# A nanobody against a Rahnella copper-binding protein

The target is a copper-binding protein from Rahnella.

Target sequence: MDGHTMAMENVQTYESEGVITQWQSDRVGISHHAIPALKWPAMTMNFRLPPEIAANSLPAGTPVAFSFVKTDTAYQLLTLTPLKR

Starting nanobody, numbered sequentially rather than by an antibody scheme: QVQLQESGGGLVQPGGSLRLSCAASGFTFSDYAMSWVRQAPGEGREWVSYISDLGDMLYYADSVKGRFTIARDNVKNTLYLLMDSLKSDDTAVYYCARAKSKSPEGLREENFDVWGQGTQVTVSS

Modelled complex:
Amino acid sequence: MDGHTMAMENVQTYESEGVITQWQSDRVGISHHAIPALKWPAMTMNFRLPPEIAANSLPAGTPVAFSFVKTDTAYQLLTLTPLKR
Amino acid sequence: QVQLQESGGGLVQPGGSLRLSCAASGFTFSDYAMSWVRQAPGEGREWVSYISDLGDMLYYADSVKGRFTIARDNVKNTLYLLMDSLKSDDTAVYYCARAKSKSPEGLREENFDVWGQGTQVTVSS
Repeated sequence: MDGHTMAMENVQTYESEGVITQWQSDRVGISHHAIPALKWPAMTMNFRLPPEIAANSLPAGTPVAFSFVKTDTAYQLLTLTPLKR
Repeated sequence: QVQLQESGGGLVQPGGSLRLSCAASGFTFSDYAMSWVRQAPGEGREWVSYISDLGDMLYYADSVKGRFTIARDNVKNTLYLLMDSLKSDDTAVYYCARAKSKSPEGLREENFDVWGQGTQVTVSS
């Protein structure tokens, strides 16, 4: 954040695509494609929303590309981008 | 009626990975926090991981942090445990358990009211 990216070297980030299933103030539900790096099937999960993304909610049914990190306490969304049809 | 059924266990070499699944039926899965608990031969049960009812809060035992990942799918009524970097110390029967309360305190076995039959994980050295 303040020019130090050392945490990125030790943090695995993951990317997938999916569809918004619900949007709440601090979390978003996404029905997403399999994530091979985690050996996850396609599934529906809730991700924590950072304040920057939470301010710009998307309706359920919106296709998205997203990235996240898993921490010891949560699945934290990093980026979220609507996909055009 | 109320049931939890684990699957996905097996024999794996050290450093290997497994994904455990727990299918829930007979109750509203999304109303309950869930845990994985394991029991090695001749030992007591050891709590492994806990996930809140909506999946927005996770907890891990220190012995598995960074190696294990808990997740849930409230549409499919399924709890998962992805185990990476497995060690011989991880050899155990793994149980899926439903929490009596939403509080993460009291992760002892008496705080879980529904248990599966378990799935065996064996890490051979």

All structures here are computed, and every binding outcome is a prediction from the modeled interface, not a measurement.

## The CDR2 loop and a site in CDR3

Step 1, D56L+L58S, is predicted to impair binding, so the starting design remains the incumbent, the best design so far. In it, binder Asp56 forms a salt bridge with target Arg27, while binder Leu58 lies against target Thr73, Ala74 and Tyr75 and shares a backbone hydrogen bond with Thr73. The mutations remove a charge and a nonpolar side chain together. The variant cannot be placed reliably on the target, and neither mutation can be singled out.

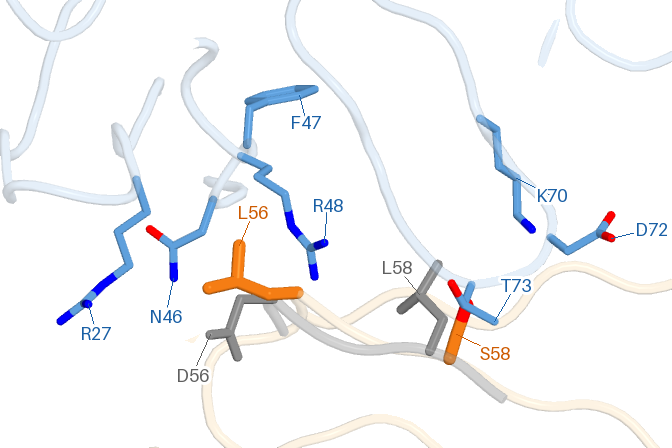
D56L+L58S, with old side chains in gray, new ones in orange and target residues, including Arg27, Arg48 and Thr73, in blue. Here and below, any dashes link polar atoms that lie close in one sampled model; the discussion ignores those that don't recur across predictions.

Step 2 tries L58I alone, and predicted affinity decreases. Isoleucine matches leucine in size and is just as nonpolar, but it branches closer to the backbone. That shape may fit poorly against target Thr73 to Tyr75, although the modeled complex is too uncertain to show it.

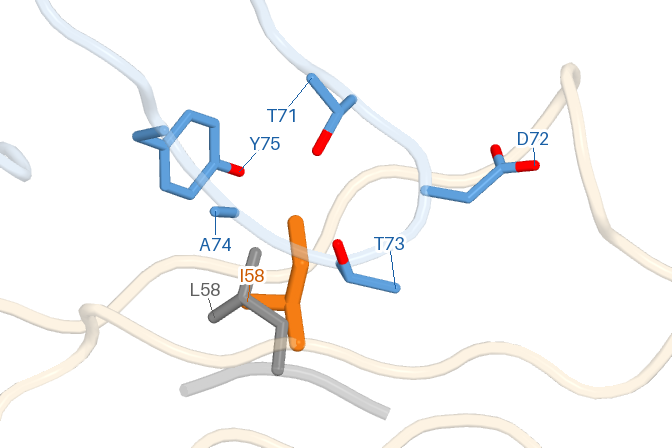
L58I beside target residues Thr71 through Tyr75.

Step 3, L107Y, leaves predicted binding about the same and is not kept. Neither leucine nor tyrosine at this CDR3 position makes a consistent contact with the target, which plausibly explains why the exchange matters so little.

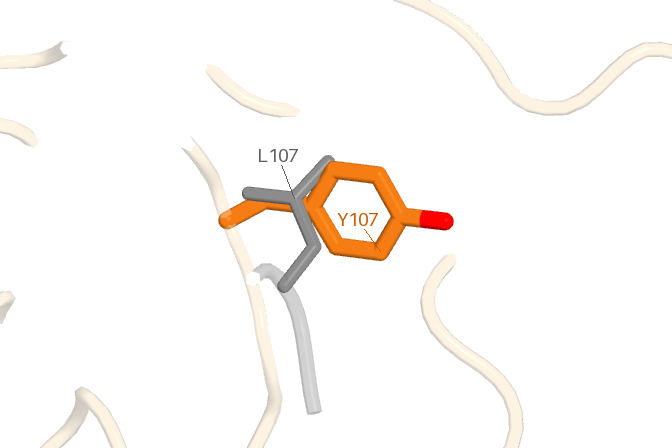
L107Y, with no target residue near enough to be drawn.

With M57E+L58N in step 4, predicted binding is much weaker. Binder Met57 only grazes target Arg48 and Thr73, whereas Leu58 is well seated in the interface. A polar asparagine may be a poor substitute for that leucine, but no dependable binding geometry emerges, and the new glutamate could also contribute.

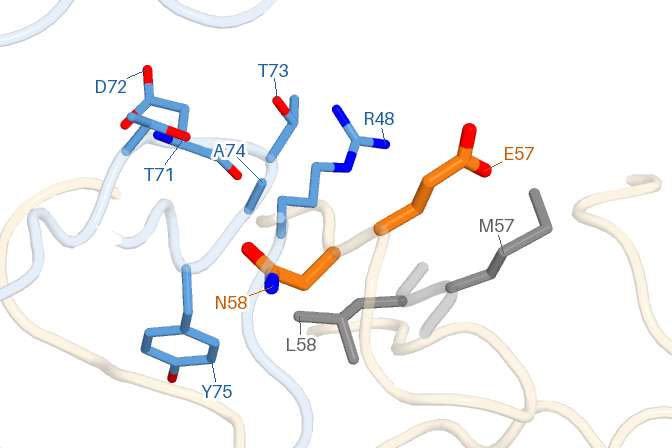
M57E+L58N near target Arg48 and Thr71 through Tyr75.

Step 5 combines L54G+L58P and is predicted to impair binding. In the incumbent, binder Leu54 rests against target Arg27, and its backbone hydrogen-bonds to target Asn46. Glycine removes that side chain, while proline constrains the backbone at 58. Either could unsettle CDR2, but the variant's placement is too doubtful to tell.

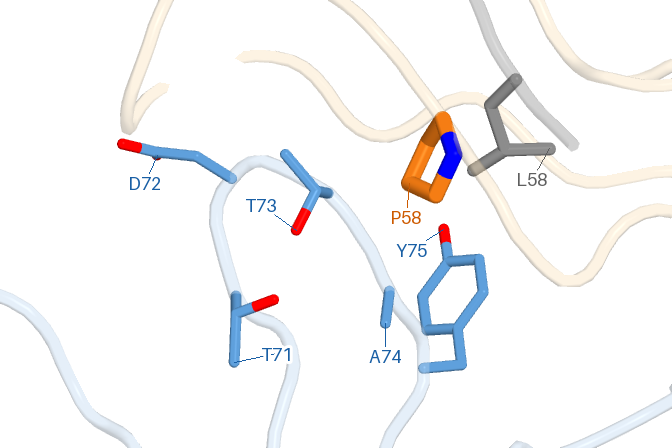
L58P alongside the target stretch from Thr71 to Tyr75.

Step 6 is L58Y, and predicted affinity is essentially unchanged, so the incumbent stays. Tyrosine keeps the backbone bond with target Thr73, spreads across target Thr71 to Tyr75, and hydrogen-bonds to the backbones of Thr71 and Ala74. Elsewhere, binder Asp56 rearranges its contacts, binder Tyr60 leaves target Asp72, and binder Thr69 leaves target Trp40. The gains and losses appear to cancel.

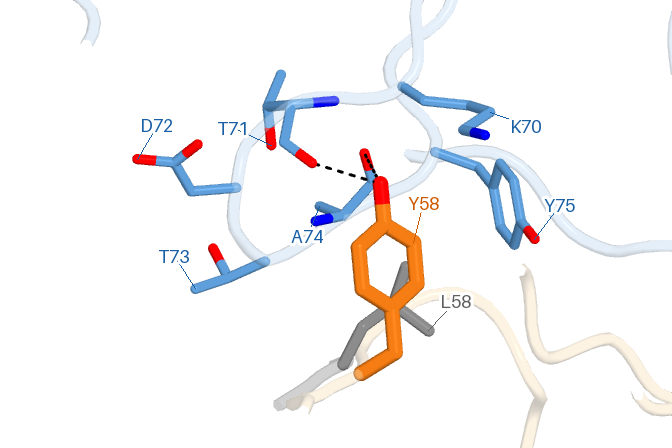
L58Y with target residues Lys70 through Tyr75.

Step 7 tests L58P by itself, and predicted binding is weaker. Proline has no backbone NH to donate and restricts the chain's shape, so it may disrupt the pairing with target Thr73. No trustworthy structure confirms this, but the proline is evidently unfavorable even without the glycine of step 5.

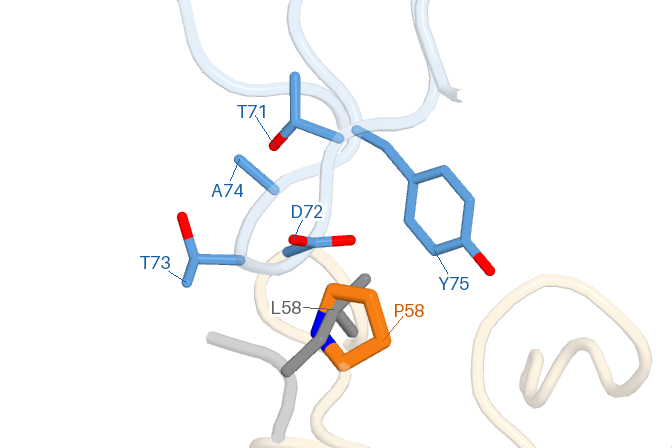
L58P near target Thr73, Ala74 and Tyr75.

In step 8, M57R+L107Y is predicted to improve binding and becomes the incumbent. Binder Tyr107 still has no lasting contact and was neutral alone, which points to Arg57 as the likely contributor. The contacts do not explain the gain: binder Arg57 sits near the like charge of target Arg48, and binder Leu82 loses touch with target Leu38.

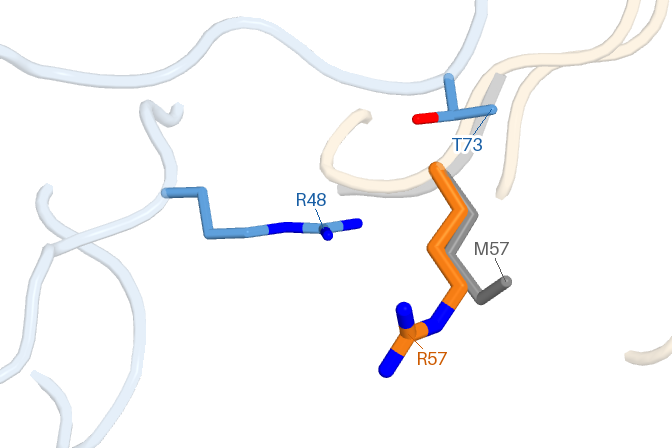
M57R with target Arg48 and Thr73.

Step 9 introduces L58H, and predicted affinity decreases, so Leu58 stays. Histidine preserves leucine's contacts and, like tyrosine, hydrogen-bonds to the target backbone at Thr71 and Ala74. Binder Tyr59 and Tyr60 find new contacts, but hydrogen bonds vanish between binder Asp56 and target Arg48, and between binder Thr69 and target Lys70. The new bonds may not repay those losses and the cost of drawing a polar ring out of water.

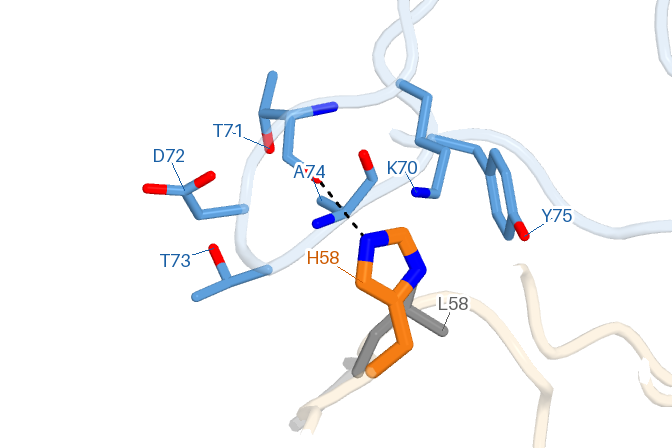
L58H beside target Lys70 through Tyr75.

## Around target Arg27, Asn46 and Arg48

Predicted affinity increases with step 10, L54V+Y59R+E109D, and all three mutations are carried forward. Binder Val54 keeps leucine's contact with target Arg27 and its backbone bond to target Asn46. Binder Arg59 only brushes target Asp72 and Thr73, and Asp109 in CDR3 has no stable partner on the target. Meanwhile, binder Asp56 loses its salt bridge to Arg27. These contacts offer no clear reason for the gain, and no single mutation can take the credit.

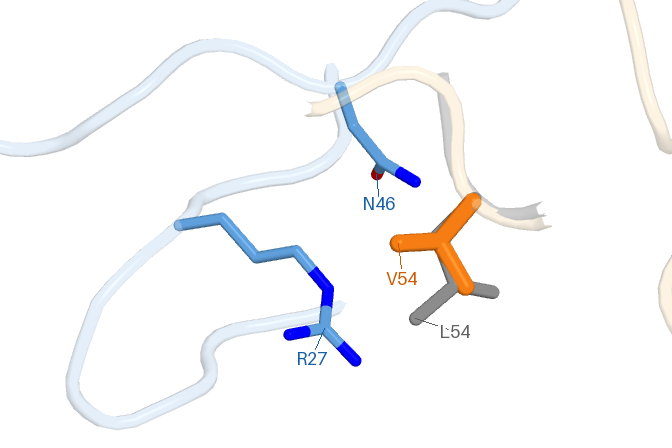
L54V next to target Arg27 and Asn46.

Step 11, G55A+R57S, is predicted to impair binding and is dropped. Binder Gly55 lightly touches target Asn46 and Tyr75, whereas alanine holds no regular contact. Serine at 57 stays near target Thr73 but no longer reaches target Arg48. These differences are small, so the cause may lie in loop shape, since glycine allows backbone angles that other residues resist.

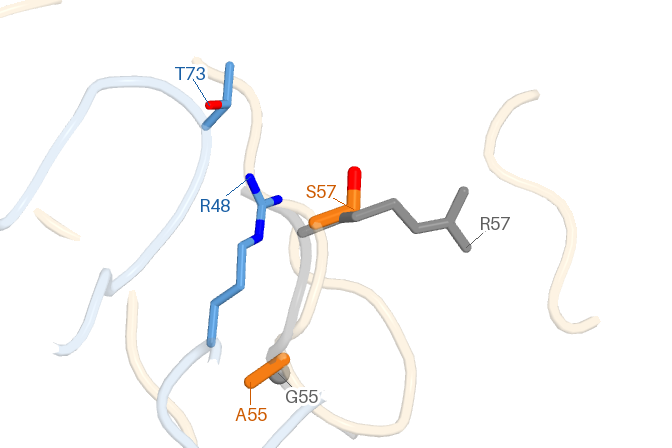
G55A+R57S with target Arg48 and Thr73.

Step 12 makes D56L alone, and predicted binding is stronger, giving a new incumbent. Binder Asp56, without its salt bridge since step 10, lies near the like charge of target Asp26. Leucine keeps the backbone hydrogen bond to target Arg48 and settles against both Arg27 and Arg48. It probably relieves repulsion while covering the hydrocarbon stems of these arginines, which offer nonpolar surface despite their charged tips. The same mutation appeared in step 1, where the accompanying L58S or the different background may have hidden its value.

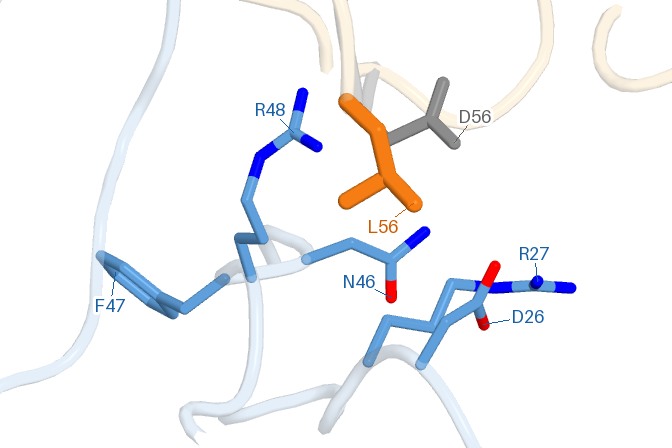
D56L among target Asp26, Arg27 and Asn46 through Arg48.

After V54D+G55V+L56V in step 13, predicted affinity decreases sharply, and the incumbent stands. Binder Asp54 gains a salt bridge with target Arg27, and binder Val55 meets target Met45, Asn46 and Tyr75. However, the shorter Val56 no longer lies against target Arg48, though its backbone bond survives. That loss, strain from replacing glycine, or the cost of partly burying a charge could outweigh the added contacts.

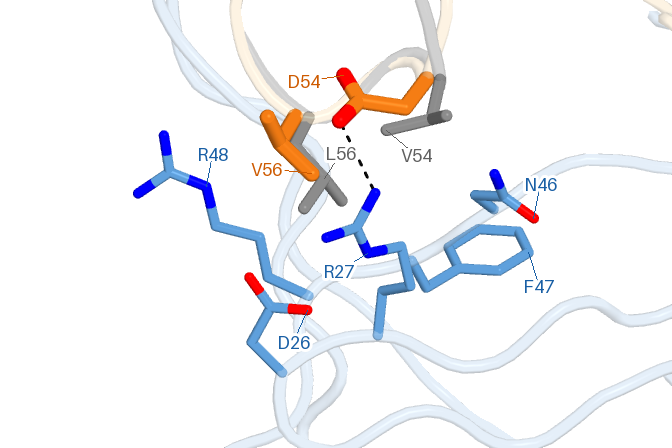
V54D+L56V near target Asp26, Arg27, Asn46 and Arg48.

## Beside the target loop at Asp72 and Thr73

Step 14, L58G, is predicted to impair binding severely. The backbone bond with target Thr73 remains, but the side-chain packing against Thr73, Ala74 and Tyr75 disappears. Binder Arg19 and Tyr60 also lose contacts with target Lys39 and Asp72, respectively, although binder Leu56 gains some nearby. This single mutation suggests that backbone pairing is not enough at 58 and that a side chain must fill the space.

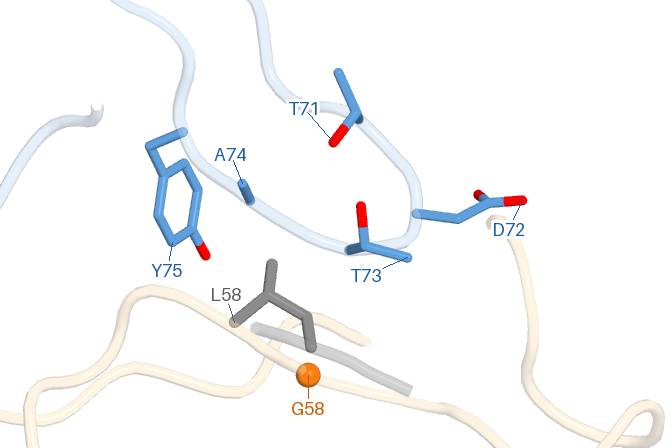
L58G facing target Thr71 through Tyr75.

R59N, in step 15, makes little difference to predicted affinity, and Arg59 is retained. Arginine skims target Asp72 and Thr73, while asparagine skims only Asp72. The positive charge therefore seems to contribute little, despite the acidic neighbor.

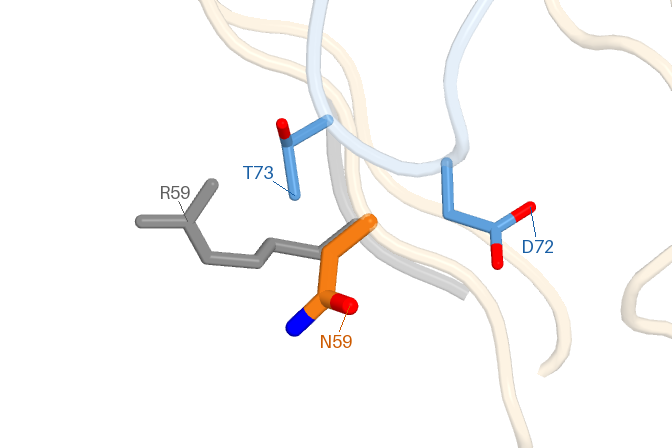
R59N beside target Asp72 and Thr73.

## Binder position 56 and its neighbors

Step 16 brings L56S+R57H, and predicted binding is far weaker. Binder Ser56 keeps the backbone bond to target Arg48 but gives up leucine's packing against Arg27 and Arg48. Binder His57 makes the same glancing contacts as arginine. Lost nonpolar coverage is the most visible explanation, although step 8 suggests that position 57 can matter without close contact.

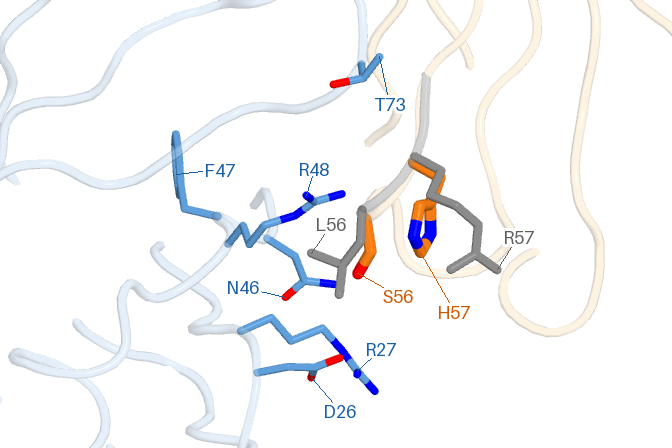
L56S+R57H with target residues including Arg27, Arg48 and Thr73.

In step 17, V54S+L56D causes a large decrease in predicted affinity. Binder Ser54 retains its backbone bond to target Asn46 but no longer leans on target Arg27. Binder Asp56 restores the salt bridge to Arg27, while losing leucine's packing and the backbone bond to target Arg48. As in step 13, a salt bridge seems unable to make up for what is lost around it.

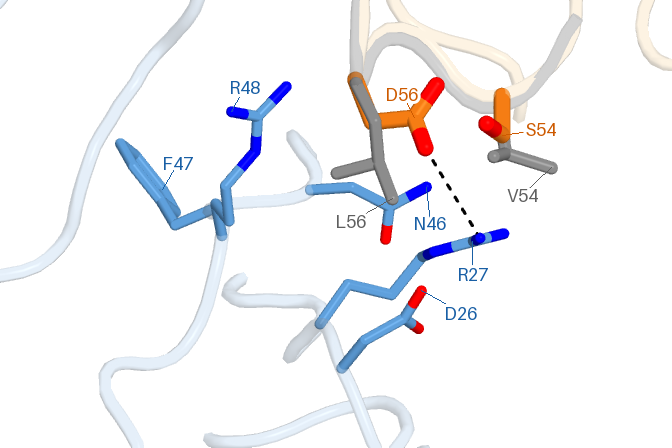
V54S+L56D near target Asp26, Arg27, Asn46 and Arg48.

Step 18, L56F+R57E+L58F, is predicted to impair binding. Both rings reach more of the target: binder Phe56 adds Asn46 and Phe47, and binder Phe58 adds Thr71 and Asp72. Yet the backbone bond at 56 switches from target Arg48 to Tyr75, and binder Tyr60 and Lys65 both part from target Asp72. The bulkier rings may shift the binder's seating. Binder Glu57 makes only faint contact, but its reversed charge could also play a part.

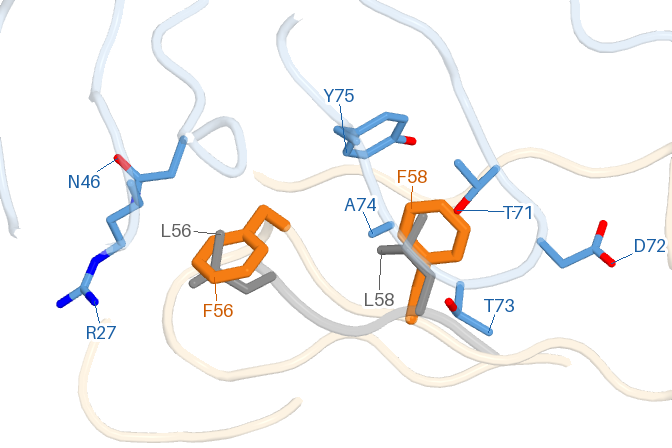
L56F+L58F with target Arg27, Asn46 and Thr71 through Tyr75.

Predicted binding is much weaker with step 19, G55R+L56Y+R59K, and the incumbent is kept. Binder Gly55 lies close to target Asn46 and Tyr75, where a long arginine might crowd the interface, especially with tyrosine replacing the neighboring Leu56. The variant has no reliable bound arrangement, so this remains conjecture.

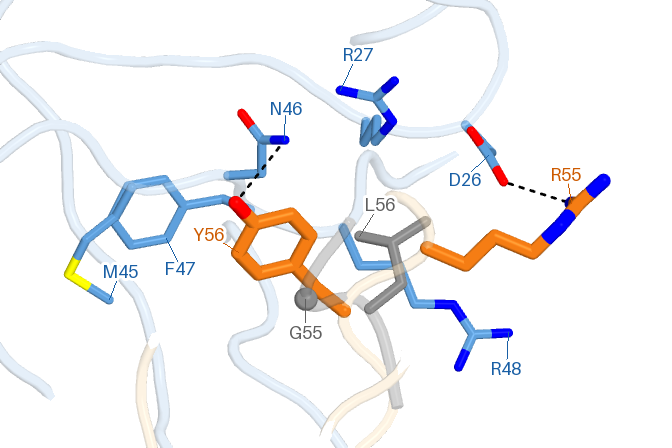
G55R+L56Y near target Asp26, Arg27 and Met45 through Arg48.

## The whole interface, framework and CDR2

The best design overall is the incumbent from step 12. It carries L54V+D56L+M57R+Y59R+L107Y+E109D, its predicted binding is far stronger than that of the starting design, and its interface is modeled with confidence.

Final sequence: QVQLQESGGGLVQPGGSLRLSCAASGFTFSDYAMSWVRQAPGEGREWVSYISDVGLRLRYADSVKGRFTIARDNVKNTLYLLMDSLKSDDTAVYYCARAKSKSPEGYRDENFDVWGQGTQVTVSS

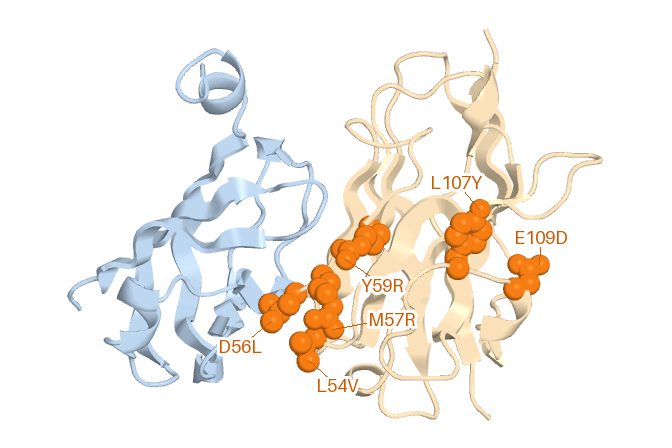
The final complex, with the target in pale blue, the binder in pale orange and side chains that differ from the start as orange spheres.

The predictions favor a binder that meets this target with its framework and CDR2. Binder Ser17, Arg19 and Asp84 engage target Lys39 through hydrogen bonds and a salt bridge. Binder Thr69 and Leu82 cover target Trp40, and binder Tyr80 lies on target Pro41 and Met43. Binder Asp73, Val75 and Lys76 meet target Ala42 to Thr44, binder Tyr60 and Lys65 touch target Asp72, and the backbone of binder Ile70 bonds to target Tyr75. None of these framework positions was mutated, so their importance is inferred from contacts alone.

Within CDR2, the predictions favor medium-sized nonpolar side chains at 54, 56 and 58, each supported by a backbone hydrogen bond. Valine or leucine at 54 rests on target Arg27, and leucine at 56 spans target Arg27 and Arg48. Leucine at 58 covers target Thr73 to Tyr75, with tyrosine the only tested replacement that matches it. Glycine at 55 is the safest choice, though it was never changed alone, and arginine at 57 appears helpful for reasons the contacts leave open. Positions 59 and 107 tolerate the single mutations tried.

The predictions argue against glycine, proline, isoleucine or histidine at 58, and against combinations that put polar residues at 54 and 56 or several bulky ones in the loop. They favor keeping the close nonpolar fit over trading it for an extra salt bridge or hydrogen bond.